Side-chain substitutions in a minibinder against a histidine kinase

The target was a histidine kinase from Alphaproteobacteria, possibly a single domain of it: MLAGQLMDLRSMLHRQGVIFAYSGYVTEPVLSGVGEALKQKLTIDDADTKTLRSVFAVFVEQMQNIIRYSAEKARQEMPPADEQGALMEMRYGILTIGREGNDYVVCAGNLVRKDDAGRLAERLEKVRNMSKDDLKILYKEQLRADPEQGSKGAGLGLTEIARRASKPIEYDFADVDGDHVFFALRATI

The starting design was a 64-residue minibinder: MTENEKLFKKQLQANKEINEILRKKGYKKPVPLIYVPDSDDEEKQKKELKIFLKALKDIKKVFS

Predicted structure:
């Protein structure tokens, strides 16, 4: 049962060009651990510096999107003392890294509420069609709008993903239930 | 069985252990971290399998 299911998953990932997949709760320590493995893999592949930086940057932003915005949540055990008065929430999502020809492909997905999907789609369409120069301008504008927290806005992460991608970003939504859709974002680098 | 087959099976066992830790704590069932070799080079496969096994051990510590 479990071994057979994992072997079936492995075969499907291989046919799709996927090098690795993580699906589960995403926290900052998980992001760090997977990120270290990704950096070492890219070094073994002898990826050039620009490619390594872009793949890693998009990986970080995709994982951060799951951490911040996934509608699938669970409570973590009591937080460390430096997070006073709040229970930490862990957010569930999926991330894959793969190859398509000579390109790296970074995909992520998470559950979102239907109420939020329209606004997310509007942001994605905006950045998907922008030139690299216009994305730089948008990024600076987004920093000015939140100067203390330059990287916390959802717009900053999407802008960075779009800026790093070699092709227009791809996204879609799949129906899940009456209140939720599953959001997926694919970046080719 | 070859060394790389043994390393891949260690990956599967590590994912099973992480899933059991999370299930015992009442968390939603995860899909494991799966690395799939993208090269026929056995030495490259071995290096990469060891890298992702370490990542799995680190993730296990996070949820322990």
């Amino acid at each position: 049962m479990l071994a057979g299911q994992l072997m079936d998953l492995r075969s499907m990932l291989h046919r799709q060009g996927v090098i690795f997949a993580y699906s589960g709760y995403v926290t900052e320590p998980v992001l760090s651990g997977v990120g270290e493995a990704l950096k070492q893999k890219l070094t073994i592949d002898d990826a050039d510096t620009k490619t390594l930086r872009s793949v890693f940057a998009v990986f970080v932003e995709q994982m951060q999107n799951i951490i911040r915005y996934s509608a699938e949540k669970a409570r973590q055990e009591m937080p460390p003392a430096d997070e006073q008065g709040a229970l930490m929430e862990m957010r569930y999502g999926i991330l894959t890294i793969g190859r398509e020809g000579n390109d790296y492909v970074v995909c992520a997905g998470n559950l979102v509420r239907k109420d939020d999907a329209g606004r997310l789609a509007e942001r994605l369409e905006k950045v998907r069609n922008m030139s690299k120069d216009d994305l730089k301008i948008l990024y600076k504008e987004q920093l000015r709008a939140d100067p203390e927290q330059g990287s916390k806005g959802a717009g900053l992460g999407l802008t960075e993903i779009a800026r790093r991608a070699s092709k227009p970003i791809e996204y879609d939504f799949a129906d899940v239930d009456g209140d939720h859709v599953f959001f997926a974002l694919r970046a080719t680098i | 069985m070859t060394e790389n087959e043994k390393l891949f099976k260690k990956q599967l066992q590590a994912n099973k252990e992480i899933n059991e830790i999370l299930r015992k704590k009442g968390y939603k069932k995860p899909v494991p971290l799966i690395y799939v070799p993208d090269s026929d080079d056995e030495e490259k496969q071995k290096k990469e399998l060891k890298i992702f096994l370490k990542a799995l051990k680190d993730i296990k510590k996070v949820f322990s």

All structures and changes in binding described here came from computation, not from experiment.

The first trial made three substitutions in the binder: I34L, Y35Q and V62A. In the binder's strand, I34 lay against target L13 and shared a backbone hydrogen bond with target A21, while Y35 covered target I19 and F20. V62, in the second helix, touched target P29. Computed binding fell sharply, and the variant could not be placed reliably on the target. Losing two good strand-forming residues may have loosened the backbone pairing, although no substitution could be blamed individually.

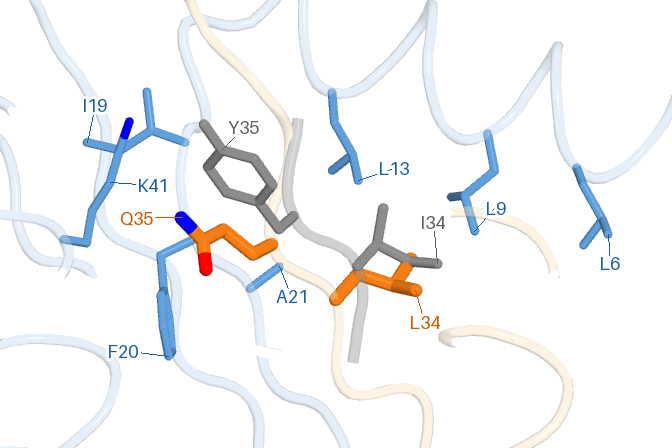
I34L and Y35Q near target L13, I19, F20 and A21, with old side chains in gray, new ones in orange and target residues in blue. These views use one predicted model apiece and draw its polar contacts as dashes; only those that persist from model to model count as bonds in the text.

Trial 2, again on the starting design, tested I51L in the second helix, where isoleucine rested on target A37 and Q40. The variant was predicted to bind worse. Leucine kept the contact with Q40 but lost A37, suggesting that a branch close to the backbone filled the space over this small alanine better.

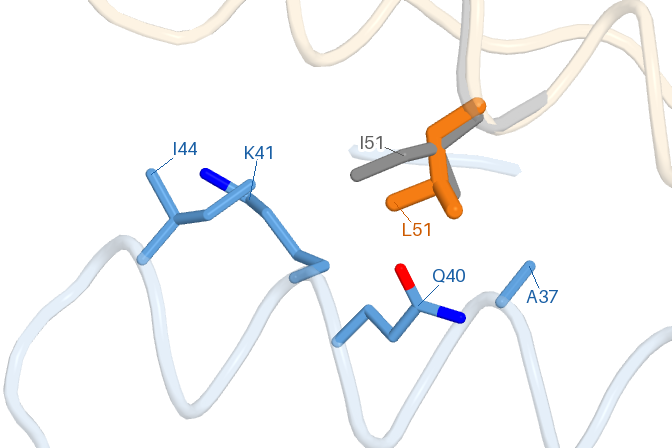
I51L beside target A37, Q40, K41 and I44.

Trial 3 introduced E48D in the same helix. The glutamate lay along target K41 and I44 and formed a salt bridge with K41, close to the like charge of target D45. The substitution was predicted to diminish binding. Aspartate kept the bridge but no longer reached I44, so side-chain length probably mattered as well as charge.

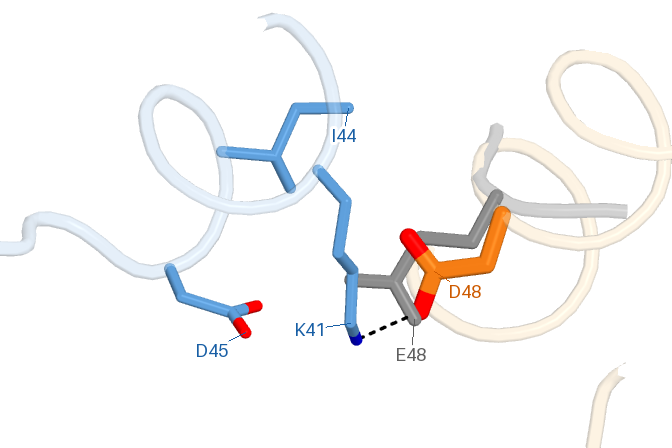
E48D with target K41, I44 and D45.

Trial 4 combined L33M, I34S and A55L. Binder L33, just before the strand, sat against target F20 and Y22, I34 met target L13 and A21, and A55 in the second helix grazed target G33 and A37. The combination was predicted to be strongly deleterious, and no dependable complex emerged. Serine may have removed useful hydrophobic contact, or the new leucine may have crowded the target helix.

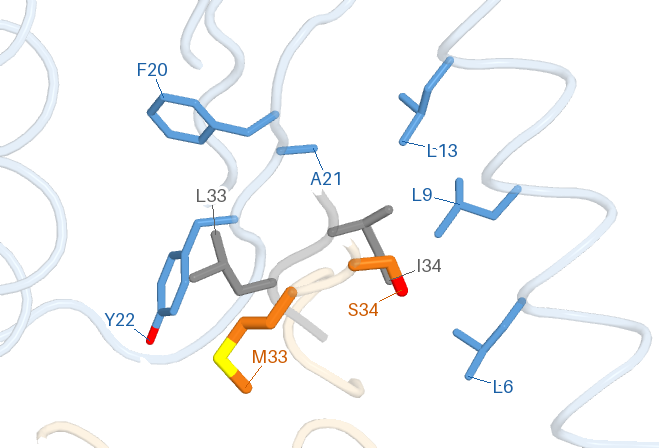
L33M and I34S near target L13, F20, A21 and Y22.

In trial 5, F63I changed the end of the second helix, where the ring nestled among target Y25, V30 and M90. This variant underperformed badly in silico and had no well-defined binding mode. The smaller, branched isoleucine presumably could not span those residues as a flat ring did.

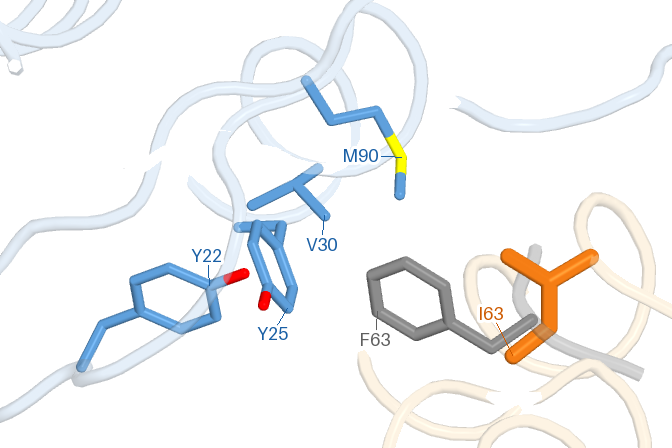
F63I among target Y22, Y25, V30 and M90.

Trial 6 made E48R, replacing the glutamate that paired with target K41 and touched target I44. Computed binding went down steeply, leaving the new contacts uncertain. Although arginine might have paired with target D45, it removed the partner of K41 and put a positive charge beside that lysine, a likely source of repulsion.

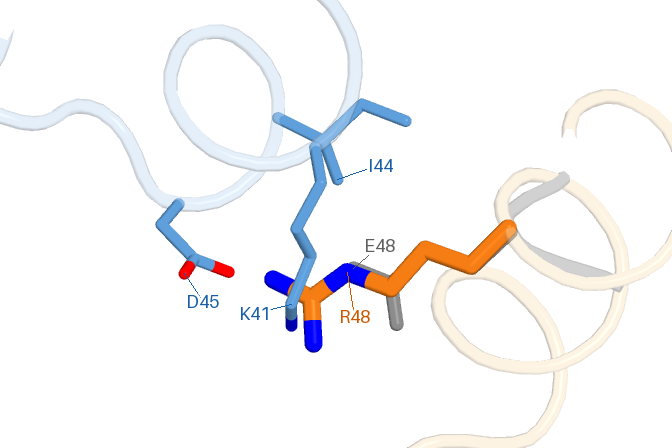
E48R beside target K41, I44 and D45.

Trial 7 tested D38N in the loop after the strand. The aspartate touched target I19 and also formed a salt bridge with target K41, near target D45. The variant was predicted to bind far worse. Asparagine still met I19 and hydrogen-bonded to K41, and binder K29 and P30 gained contacts elsewhere. Because the two side chains are so alike in shape, the lost charge was the probable cause: attraction to K41 seemed to outweigh repulsion from D45.

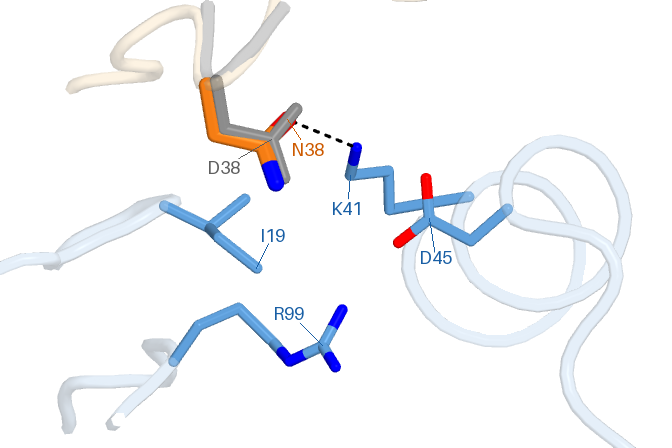
D38N with target I19, K41, D45 and R99.

Trial 8 placed L49Y in the second helix, where leucine had made no lasting contact with the target. The substitution was predicted to boost binding, and the variant replaced the starting design as the best design so far. Tyrosine only brushed target R10. Its long ring and hydroxyl could suit an arginine neighbor, but so light a contact did not fully explain the gain.

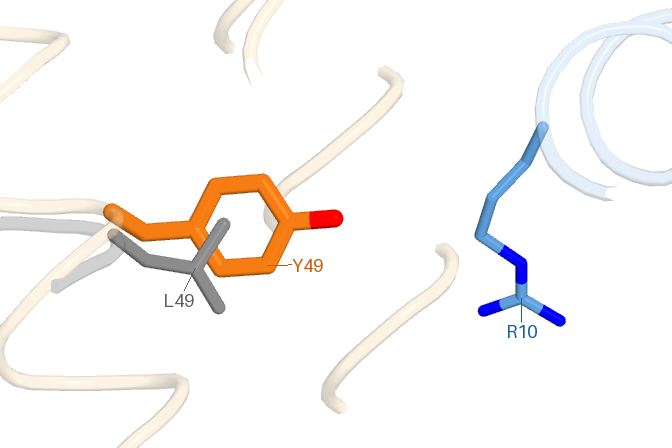
L49Y and target R10.

Trial 9 added K9F, E48R and F63N to the design carrying L49Y. Binder K9, in the first helix, had no regular partner on the target, E48 engaged target K41 and I44, and F63 lay against target Y25, V30 and M90. Predicted binding dropped greatly, with no trustworthy placement of the binder. E48R alone and another replacement of F63 had each been costly, so the effect of K9F could not be read.

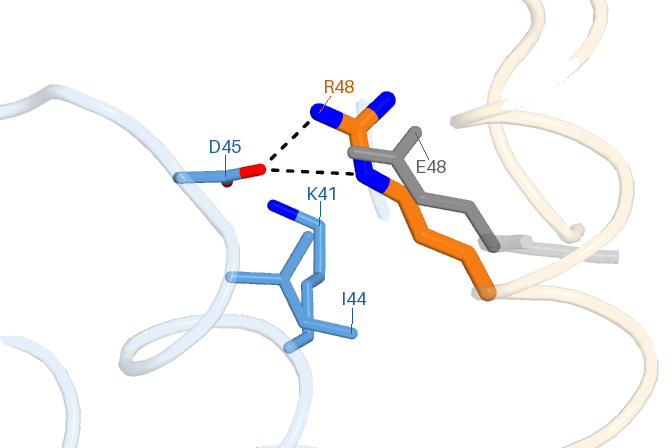
E48R near target K41, I44 and D45.

Trial 10 made L12I in the first helix, where leucine touched target L6. It was predicted to be neutral and was not kept. Isoleucine reached target A3 as well as L6, while binder K47 lost contact with target I44. Either aliphatic side chain appeared adequate here.

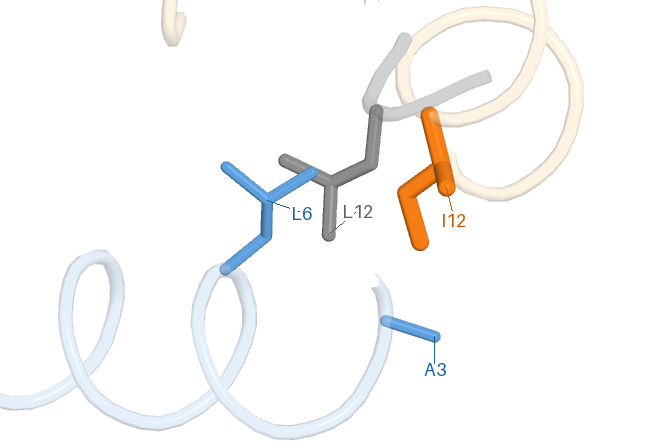
L12I beside target A3 and L6.

Trial 12 aside, the first helix is not at issue in trial 11, which paired E48W with I51W in the second helix. E48 bridged to target K41 and touched target I44, and in the best design so far I51 contacted target A37, Q40 and I44. The pair was predicted to diminish binding severely, and no reliable complex was found. The salt bridge was no longer possible, and two bulky indoles probably could not fit between the helices.

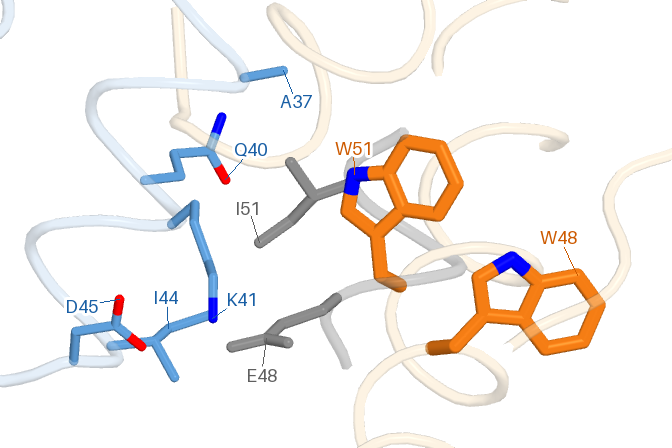
E48W and I51W facing target A37, Q40, K41, I44 and D45.

Trial 12 changed the first helix with F8E and K16I. F8 leaned on target R10, whereas K16 had no consistent target contact. Computed binding went up, and both substitutions joined L49Y in the best design so far. E8 still lay along R10 and added a salt bridge to it, I16 reached target L2, and binder I34 also came against R10. Charge pairing and the extra hydrophobic contact were both plausible contributors, but neither was tested alone.

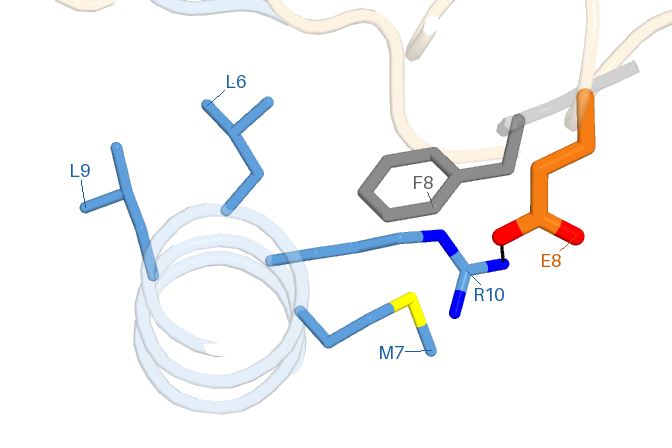
F8E with target L6, M7, L9 and R10.

Trial 13 combined P30S, D58Y and I59L. Binder P30, in the loop before the strand, skimmed target S23, G24 and Y92. In the second helix, D58 just reached target G33, and I59 rested on target Y22. The set was predicted to be beneficial, and all three were carried forward. S30 remained in light contact, Y58 covered target P29 and G33 and hydrogen-bonded to the P29 backbone, and L59 touched target V30 as well as Y22. Other contacts shifted, including the loss of a backbone hydrogen bond between binder P32 and target S23. Fuller coverage of the target helix or a more adaptable loop may have helped.

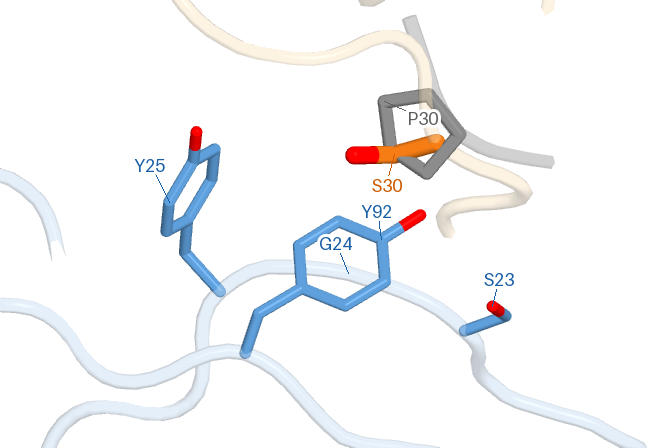
P30S near target S23, G24, Y25 and Y92.

Trial 14 tested Y35F, I51V and Y58V. Y35 touched target I19, I51 met target A37, Q40 and I44, and Y58 lay over target P29 and G33. The variant performed about equally in silico and was not adopted. F35 kept I19, V51 kept A37 and Q40, and V58 only grazed G33, while binder L59 gained target V34. Unless the changes offset one another, neither the Y35 hydroxyl nor the Y58 ring was essential. Unlike leucine, valine at position 51 preserved the branch near the backbone.

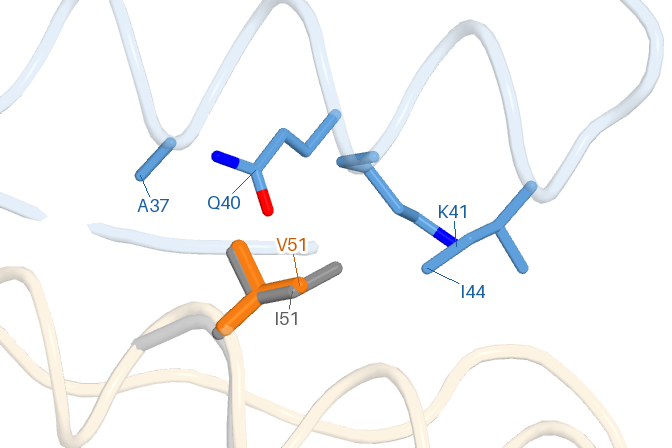
I51V beside target A37, Q40, K41 and I44.

Trial 15 made Y58H alone, replacing the tyrosine that covered target P29 and G33 and bonded to the P29 backbone. Computed binding was essentially unchanged, so tyrosine stayed. Histidine retained the hydrogen bond and the G33 contact. Together with the valine variant, this suggested a tolerant position.

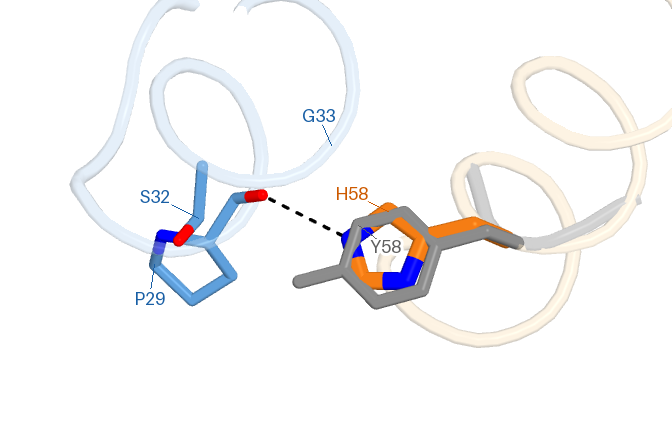
Y58H with target P29, S32 and G33.

Trial 16 brought together V31A, V36A and Y58F. Binder V31, in the loop, touched target L6 and L9 and paired with the backbone of target S23. V36, in the strand, touched target L13 and H14 and paired with the backbone of target I19, while Y58 met target P29 and G33. The variant was predicted to bind much worse, and its position on the target was unresolved. Since position 58 had accepted other residues, shortening the valines was the likelier cause, perhaps by removing hydrophobic support from the backbone pairing.

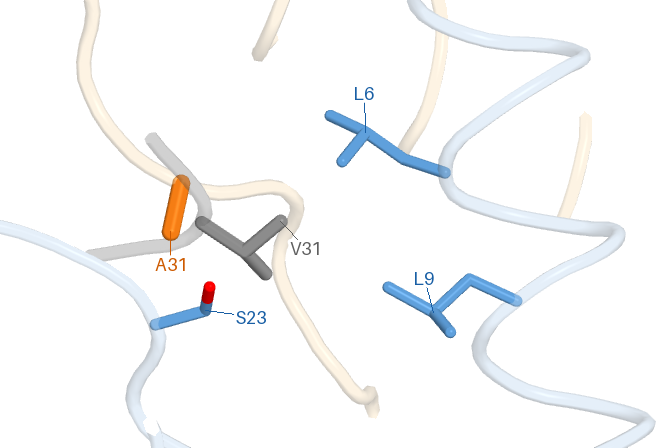
V31A near target L6, L9 and S23.

The best design overall came from trial 13 and carried F8E, K16I, P30S, L49Y, D58Y and I59L. It was predicted to bind far better than the starting design, with a confidently modelled interface in which Y49 hydrogen-bonded to target R10.

Its sequence was: MTENEKLEKKQLQANIEINEILRKKGYKKSVPLIYVPDSDDEEKQKKEYKIFLKALKYLKKVFS

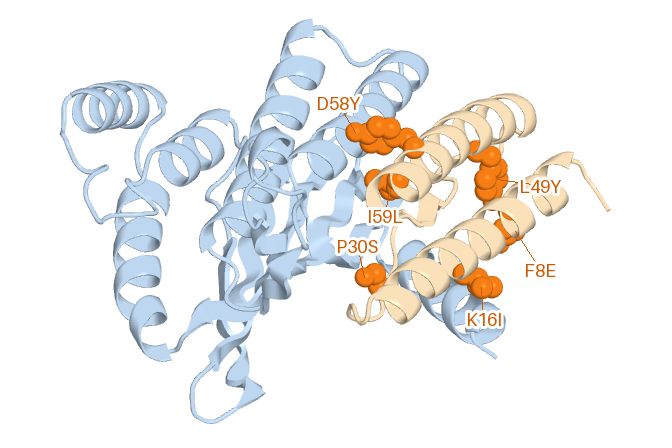
The whole final complex, with the target in pale blue, the binder in pale orange and side chains that differ from the start as orange spheres.

The predictions favored a binder whose residues 31, 34 and 36 paired with the backbone of target S23, A21 and I19, using valine or isoleucine to cover target L6, L9, L13 and H14. They also favored negative charges around target K41, with aspartate at binder position 38 and the longer glutamate at 48. Along the second helix, the preferred pattern was a beta-branched residue at 51 and phenylalanine at 63. Binder F52 sat against target F20, A37 and K41, and binder Y27 and K28 against target Y25, but none of these was varied.

Predicted gains came with polar partners for target R10 at binder positions 8 and 49 and with added hydrophobic contact from 16, 58 and 59, although only L49Y was isolated as a gain. Positions 12 and 58 allowed some variation. The predictions disfavored neutralizing D38, shortening E48 or reversing its charge, placing leucine at 51 and removing the ring at 63. They also disfavored combinations that put tryptophans at 48 and 51 or made the hydrophobic residues in and beside the strand small or polar.